A site that mixes exposed hydrophobic side chains, charged groups and a loop between helices poses a chemical problem: a binder must cover the greasy surface without leaving buried polar atoms short of partners. Here that site belongs to an AlpA family phage regulatory protein from Rhodobacterales, and the binder is a nanobody.

Target sequence: MPHASTVWVSVDEIALRFGVSRNTVWRWSRTSENKFPNPVRLTPRVTRWRLADIERFEKALAGASSP

Starting nanobody: QVQLQESGGGLVQPGSSLRLSCAASGFPFEFYSMHWVRQAPGKGPEWVSIISADGERTNYATSVKGRFSISRDNPSKTLYLQMNSLRPEDSAVYYCARSLYFYGRGSQYLHGIDYRGQGTQVTVSS

A model of the two together, with the target as the first chain:
């Protein structure tokens, strides 16, 4: 099992958070240009994101958007 | 620097249509939900419409539903508002605005707005 103290979020939770489709979340994950966090395959059937990585991405959007 | 620049406003007669545009720059447009907000003279801001970052979800204020249509083009970083069947009460300065999140519930959209443009004037004269 991954670290017990790590908060994991699903594709559905990310989709709800940003208001986009699941397919959009997967597309963001494949597009390195945008630097969306890479998911982690926790088991062969389970893929998740670290909440801390999502939060870091959100902070970078807010800060880096002011050139 | 974040910039949102609205255009397409003008003076029109009741029943007319008008299309507003908003050019975005200085931020990764494709990750943000976008809004139209309007403010009539002597009134507070009124939320009009939201579109999700991927363009797949939209919502409208009841006063404009069925008449207005929000859309976006992520490659050109442009937000649109098609306004049909315009009425004198639609007269206002229309602002383009962004928010990072799209909450699937409630009308708290104004709370998530962190930047808005300078606005474009729409006047519907009867």
């Amino acid at each position: 099992m991954p670290h017990a103290s790590t908060v994991w979020v699903s594709v559905d939770e990310i989709a709800l958070r940003f208001g986009v489709s699941r397919n959009t979340v997967w597309r963001w994950s494949r597009t390195s240009e945008n630097k969306f966090p890479n998911p982690v395959r926790l088991t062969p059937r389970v893929t998740r994101w670290r909440l801390a990585d999502i939060e870091r991405f959100e902070k970078a959007l807010a800060g880096a958007s002011s050139p | 620097q974040v910039q949102l620049q609205e255009s397409g406003g003008g003076l029109v007669q009741p029943g007319s249509s008008l299309r507003l545009s908003c050019a975005a720059s200085g931020f990764p447009f494709e990750f943000y939900s976008m809004h139209w907000v309007r403010q009539a003279p002597g009134k507070g801001p009124e939320w009009v419409s939201i579109i999700s970052a991927d363009g797949e979800r939209t919502n409208y204020a009841t006063s404009v539903k069925g008449r207005f249509s929000i859309s976006r083009d992520n490659p050109s970083k442009t937000l649109y508002l098609q306004m049909n069947s315009l009425r004198p009460e639609d007269s206002a300065v229309y602002y383009c605005a962004r928010s990072l999140y799209f909450y699937g519930r409630g009308s708290q959209y104004l709370h998530g707005i962190d930047y808005r443009g300078q606005g474009t004037q729409v006047t519907v004269s009867s």

All structures and outcomes here are model predictions, untested by experiment. Numbering runs sequentially along each chain, not by an antibody scheme, and residues are the binder's unless assigned to the target. Each mutant is made from and compared with the reference, the best design so far.

Q: What does S52G, in CDR2, do?

A: It is predicted to improve binding and becomes the reference. Ser52 only grazes target Gly19, and Gly52 stays in light contact with target Phe18 and Gly19. The gains lie elsewhere: Ala53 meets target Trp28, Arg57 meets target Gly19, and Phe102 forms a backbone-to-backbone hydrogen bond with target Arg17. Removing the side chain probably lets the surfaces settle closer.

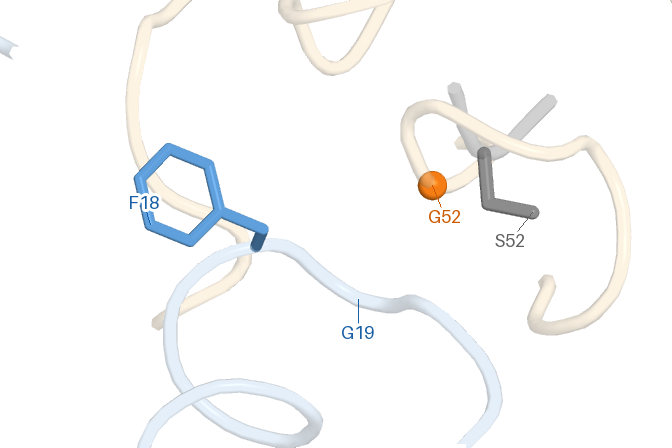
S52G beside target Phe18 and Gly19, with the old side chain in gray, the new residue in orange and target residues in blue. These views use one predicted model apiece and draw its polar contacts as dashes; the description keeps to bonds found in a majority of the models.

Q: How does Y103I, in CDR3, fare?

A: Predicted binding is about the same, so the reference stays. Tyr103 rests against target Arg17, while isoleucine also reaches target Leu16, and Phe102 picks up target Phe18. The added contacts bring no clear benefit.

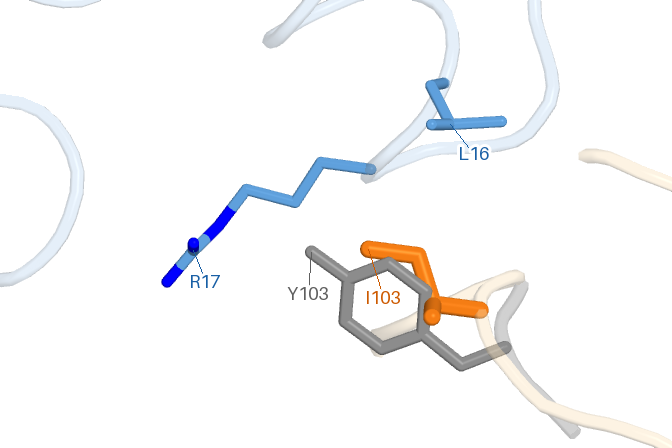
Y103I with target Leu16 and Arg17.

Q: What about S33T, in CDR1?

A: The mutant comes out level in the prediction and is set aside. Serine and threonine both just brush target Phe18. Elsewhere, Leu100 gains target Leu61 while Tyr103 loses target Arg17, perhaps an even trade.

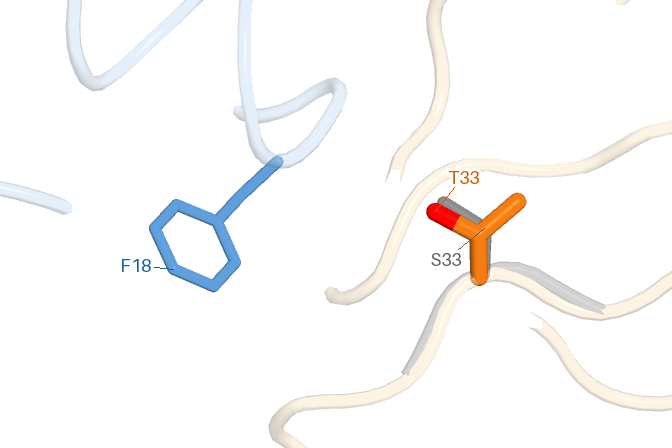
S33T next to target Phe18.

Q: What follows from Y101L, in CDR3?

A: Predicted binding hardly moves, and the edit is not kept. Tyr101 lies against target Arg17 and Glu58 and hydrogen-bonds to the latter; leucine retains only the arginine contact. Phe102 gains target Phe18 as Tyr103 loses target Arg17. The tyrosine's hydrogen bond appears dispensable.

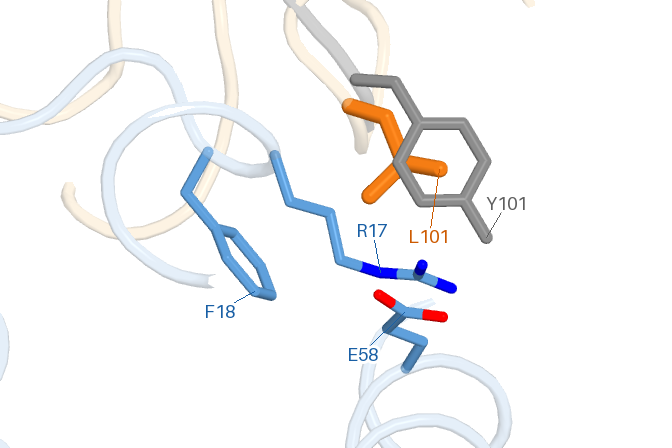
Y101L among target Arg17, Phe18 and Glu58.

Q: How does Y32L, in CDR1, compare?

A: It roughly ties with the reference in the prediction and is dropped. Tyr32 hydrogen-bonds to target Ser65, whereas leucine has no hydroxyl and finds no lasting contact. Leu100 gains target Leu61, which may compensate.

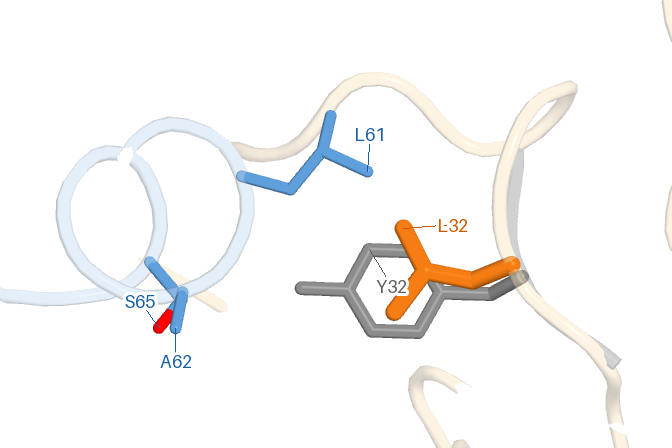
Y32L near target Leu61, Ala62 and Ser65.

Q: What happens with A53R, in CDR2?

A: This edit is predicted to impair binding severely and is discarded. Ala53 sits against target Trp28, its backbone hydrogen-bonded to that of target Phe18. The mutant cannot be placed reliably on the target, so its contacts are unknown. A long, charged side chain probably does not fit this snug aromatic spot.

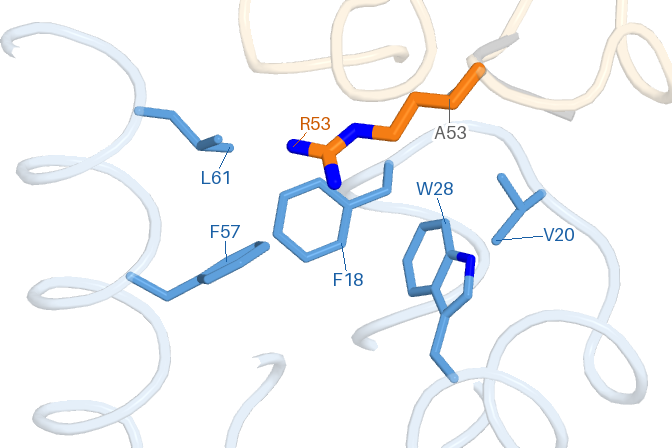
A53R with target Phe18, Val20, Trp28, Phe57 and Leu61.

Q: And G52I, one position earlier?

A: It comes out far behind in the prediction, so glycine stays. Gly52 lies just within reach of target Phe18 and Gly19, but isoleucine yields no trustworthy bound arrangement. Its branched bulk plausibly holds CDR2 away from the target's loop.

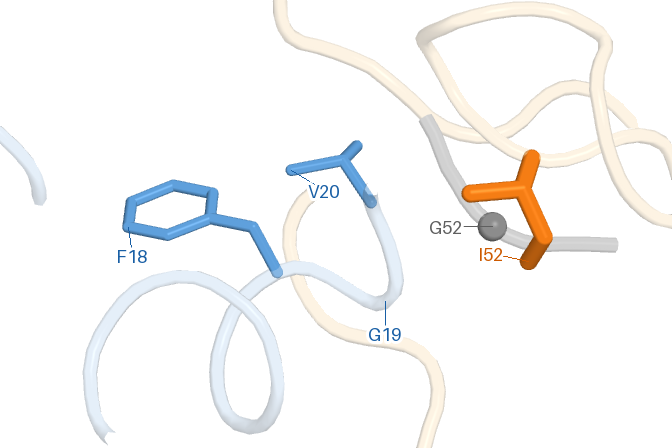
G52I beside target Phe18, Gly19 and Val20.

Q: What does a positive charge do in Y103K?

A: Predicted binding is essentially unchanged, and the reference stands. Lysine gives up the tyrosine's contact with target Arg17 and finds no stable partner, possibly because like charges avoid each other. The lost contact seems to be worth little here.

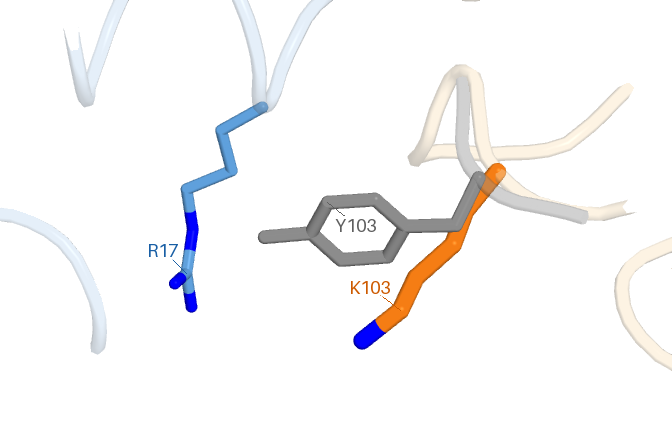
Y103K near target Arg17.

Q: How does Y32I turn out?

A: The prediction is about even, so Tyr32 remains. Isoleucine exchanges the hydrogen bond to target Ser65 for hydrophobic contact with target Leu61, and Phe102 gains target Phe18. Either kind of interaction seems acceptable at this position.

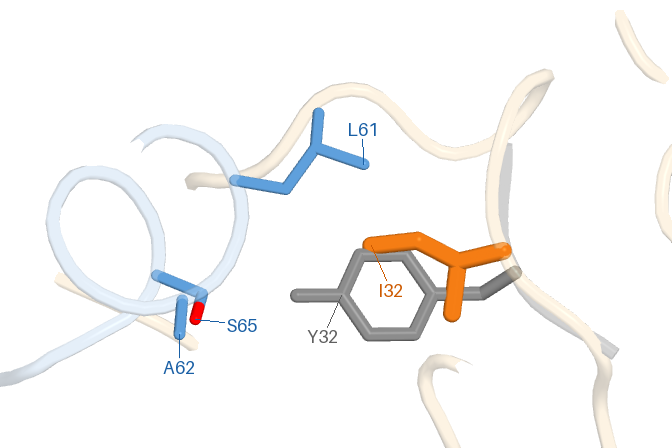
Y32I with target Leu61, Ala62 and Ser65.

Q: What is the effect of G52T?

A: It is predicted to impair binding and is not kept. Threonine presses on target Gly19 more than glycine does, and Leu100 gains target Leu61. However, the three contacts that arrive with S52G all disappear: Ala53 with target Trp28, Arg57 with target Gly19, and the Phe102 backbone bond to target Arg17. A side chain here seems to act as a wedge.

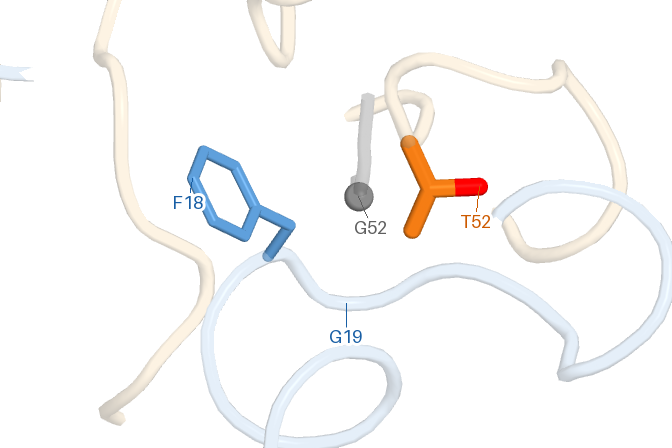
G52T beside target Phe18 and Gly19.

Q: Where does Y101P land?

A: Behind the reference in the prediction, so it is dropped. Proline contacts target Phe18 and Leu61 in place of target Arg17 and Glu58, and framework Val2 loses target Ser65. Its rigid ring and missing backbone NH may reshape CDR3.

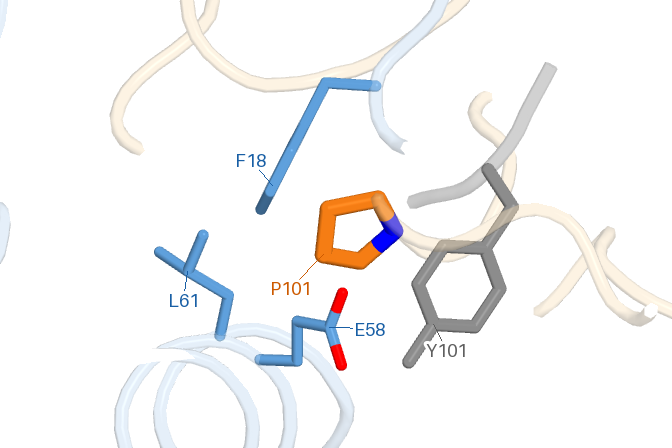
Y101P with target Phe18, Glu58 and Leu61, the old binder laid onto the new pose.

Q: Where does Y101T land?

A: It comes out ahead in the prediction and joins S52G in the reference. Threonine only skims target Arg17 and Glu58, without the tyrosine's hydrogen bond, while Leu100 gains target Leu61 and Tyr103 gains target Leu16. A small polar residue may let its neighbours settle while suiting the nearby charges better than leucine or proline.

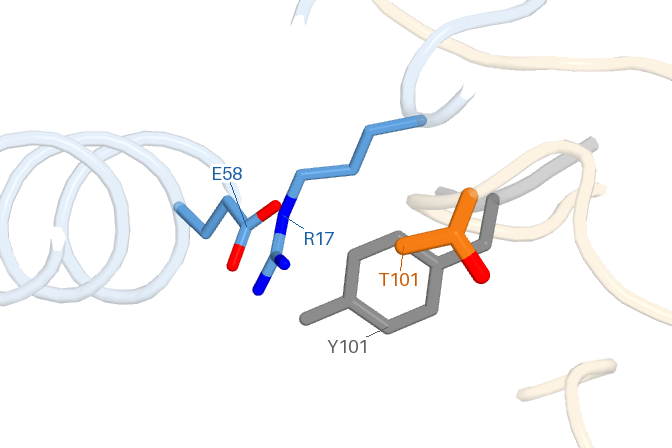
Y101T near target Arg17 and Glu58.

Q: What does the reversal G52S do in this reference?

A: It is predicted to impair binding greatly, and Gly52 stays. Serine adds a hydrogen bond to the backbone of target Gly19, but Ala53 loses its backbone bond to target Phe18, and Tyr103 leaves target Leu16 and Arg17. One new bond apparently cannot pay for a poorer overall fit.

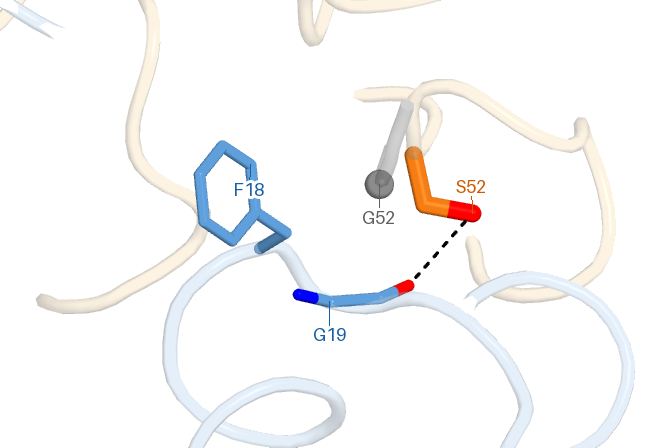
G52S next to target Phe18 and Gly19.

Q: How does Y103I fare alongside Thr101?

A: Here it is predicted to improve binding and is carried into the reference. Both side chains lie against target Leu16 and Arg17, so the contacts do not explain the gain. Since the same edit is neutral alongside Tyr101, its value appears to depend on position 101.

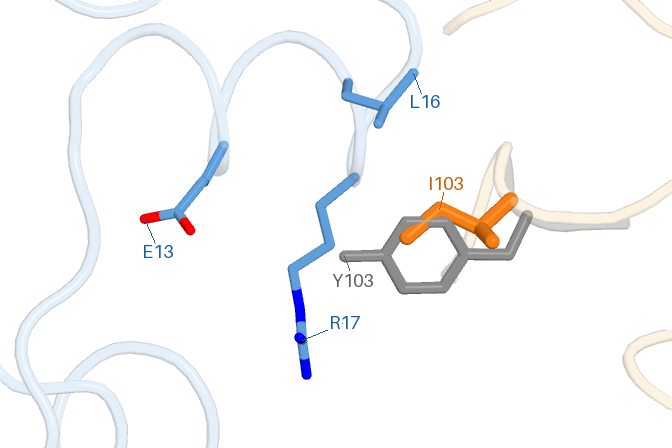
Y103I with target Glu13, Leu16 and Arg17.

Q: What comes of Q108E, further along CDR3?

A: Predicted binding holds steady, and the edit is left out. Neither glutamine nor glutamate keeps any contact with the target, so the added charge is probably too distant to matter.

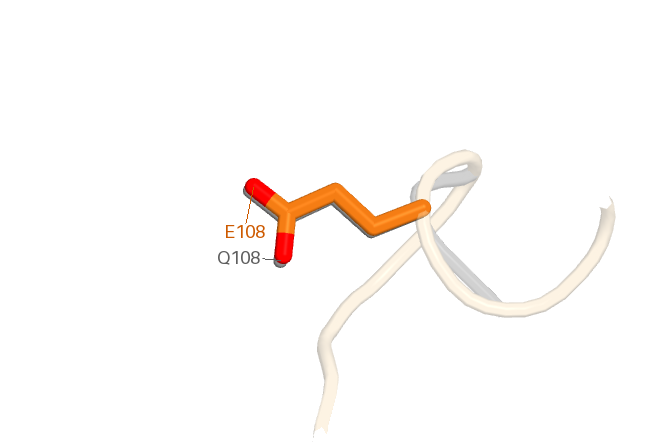
Q108E, with no target residue close enough to draw.

Q: What does removing a hydroxyl with Y32F do?

A: The mutant finishes level in the prediction and is not adopted. In this background both rings rest on target Leu61. Thr101 gains a hydrogen bond to the backbone of target Arg17, while target Ser65 loses its contact with Val2 and its hydrogen bond with Arg98. These shifts may cancel.

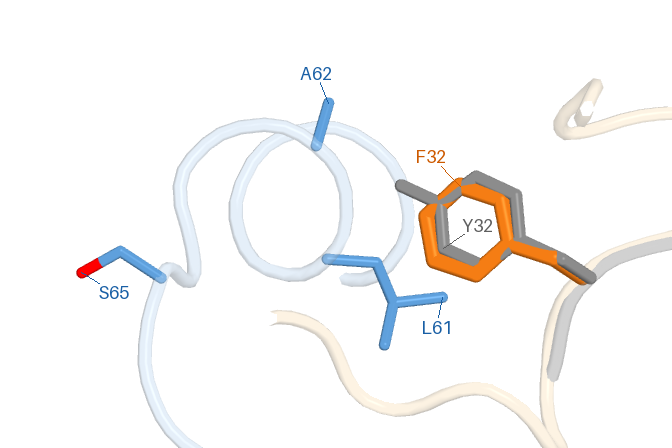
Y32F near target Leu61, Ala62 and Ser65.

Q: And G52S with Ile103 in place?

A: It falls far behind in the prediction and is discarded. Unlike glycine, serine sits firmly against target Gly19 and hydrogen-bonds to its backbone. Yet Ala53 and Arg57 lose their bonds to the backbone of target Phe18 and Val20, respectively, and Phe102 leaves target Phe18. Again, a side chain here seems to disturb the surrounding fit.

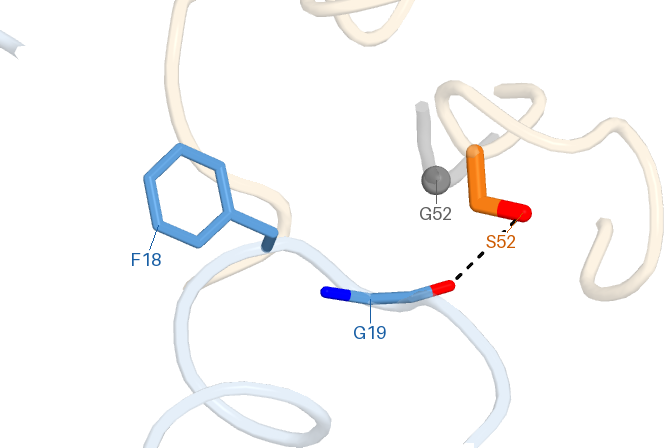
G52S with target Phe18 and Gly19.

The best design overall carries S52G, Y101T and Y103I. It comes out far ahead of the start in the prediction, with a confidently modelled interface.

Final nanobody: QVQLQESGGGLVQPGSSLRLSCAASGFPFEFYSMHWVRQAPGKGPEWVSIIGADGERTNYATSVKGRFSISRDNPSKTLYLQMNSLRPEDSAVYYCARSLTFIGRGSQYLHGIDYRGQGTQVTVSS

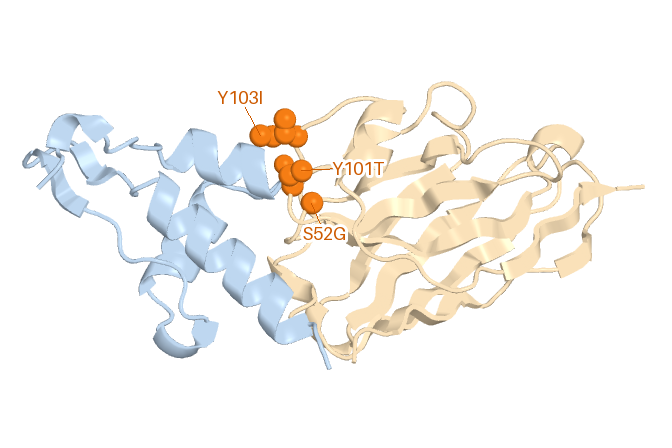
The final complex, with the target in pale blue, the binder in pale orange and side chains that differ from the start as orange spheres.

Against this target, the predictions favor a close approach to its backbone from Arg17 to Ser21. Glycine at binder position 52 appears to allow this, with Ala53, Asp54, Arg57 and Phe102 supplying hydrogen bonds. Hydrophobic side chains cover the adjoining surface: Phe31 lies against target Trp28, Phe57 and Leu61, and Pro28, Tyr32 and Leu100 also meet that leucine. Of these bonding and covering residues, only Ala53 and Tyr32 are probed by edits.

In CDR3, the predictions favor small, polar threonine at 101 together with aliphatic isoleucine at 103, while positions 32, 33 and 108 tolerate the edits tried. They argue against serine, threonine or isoleucine at 52, bulky arginine in place of the small Ala53, and proline at 101.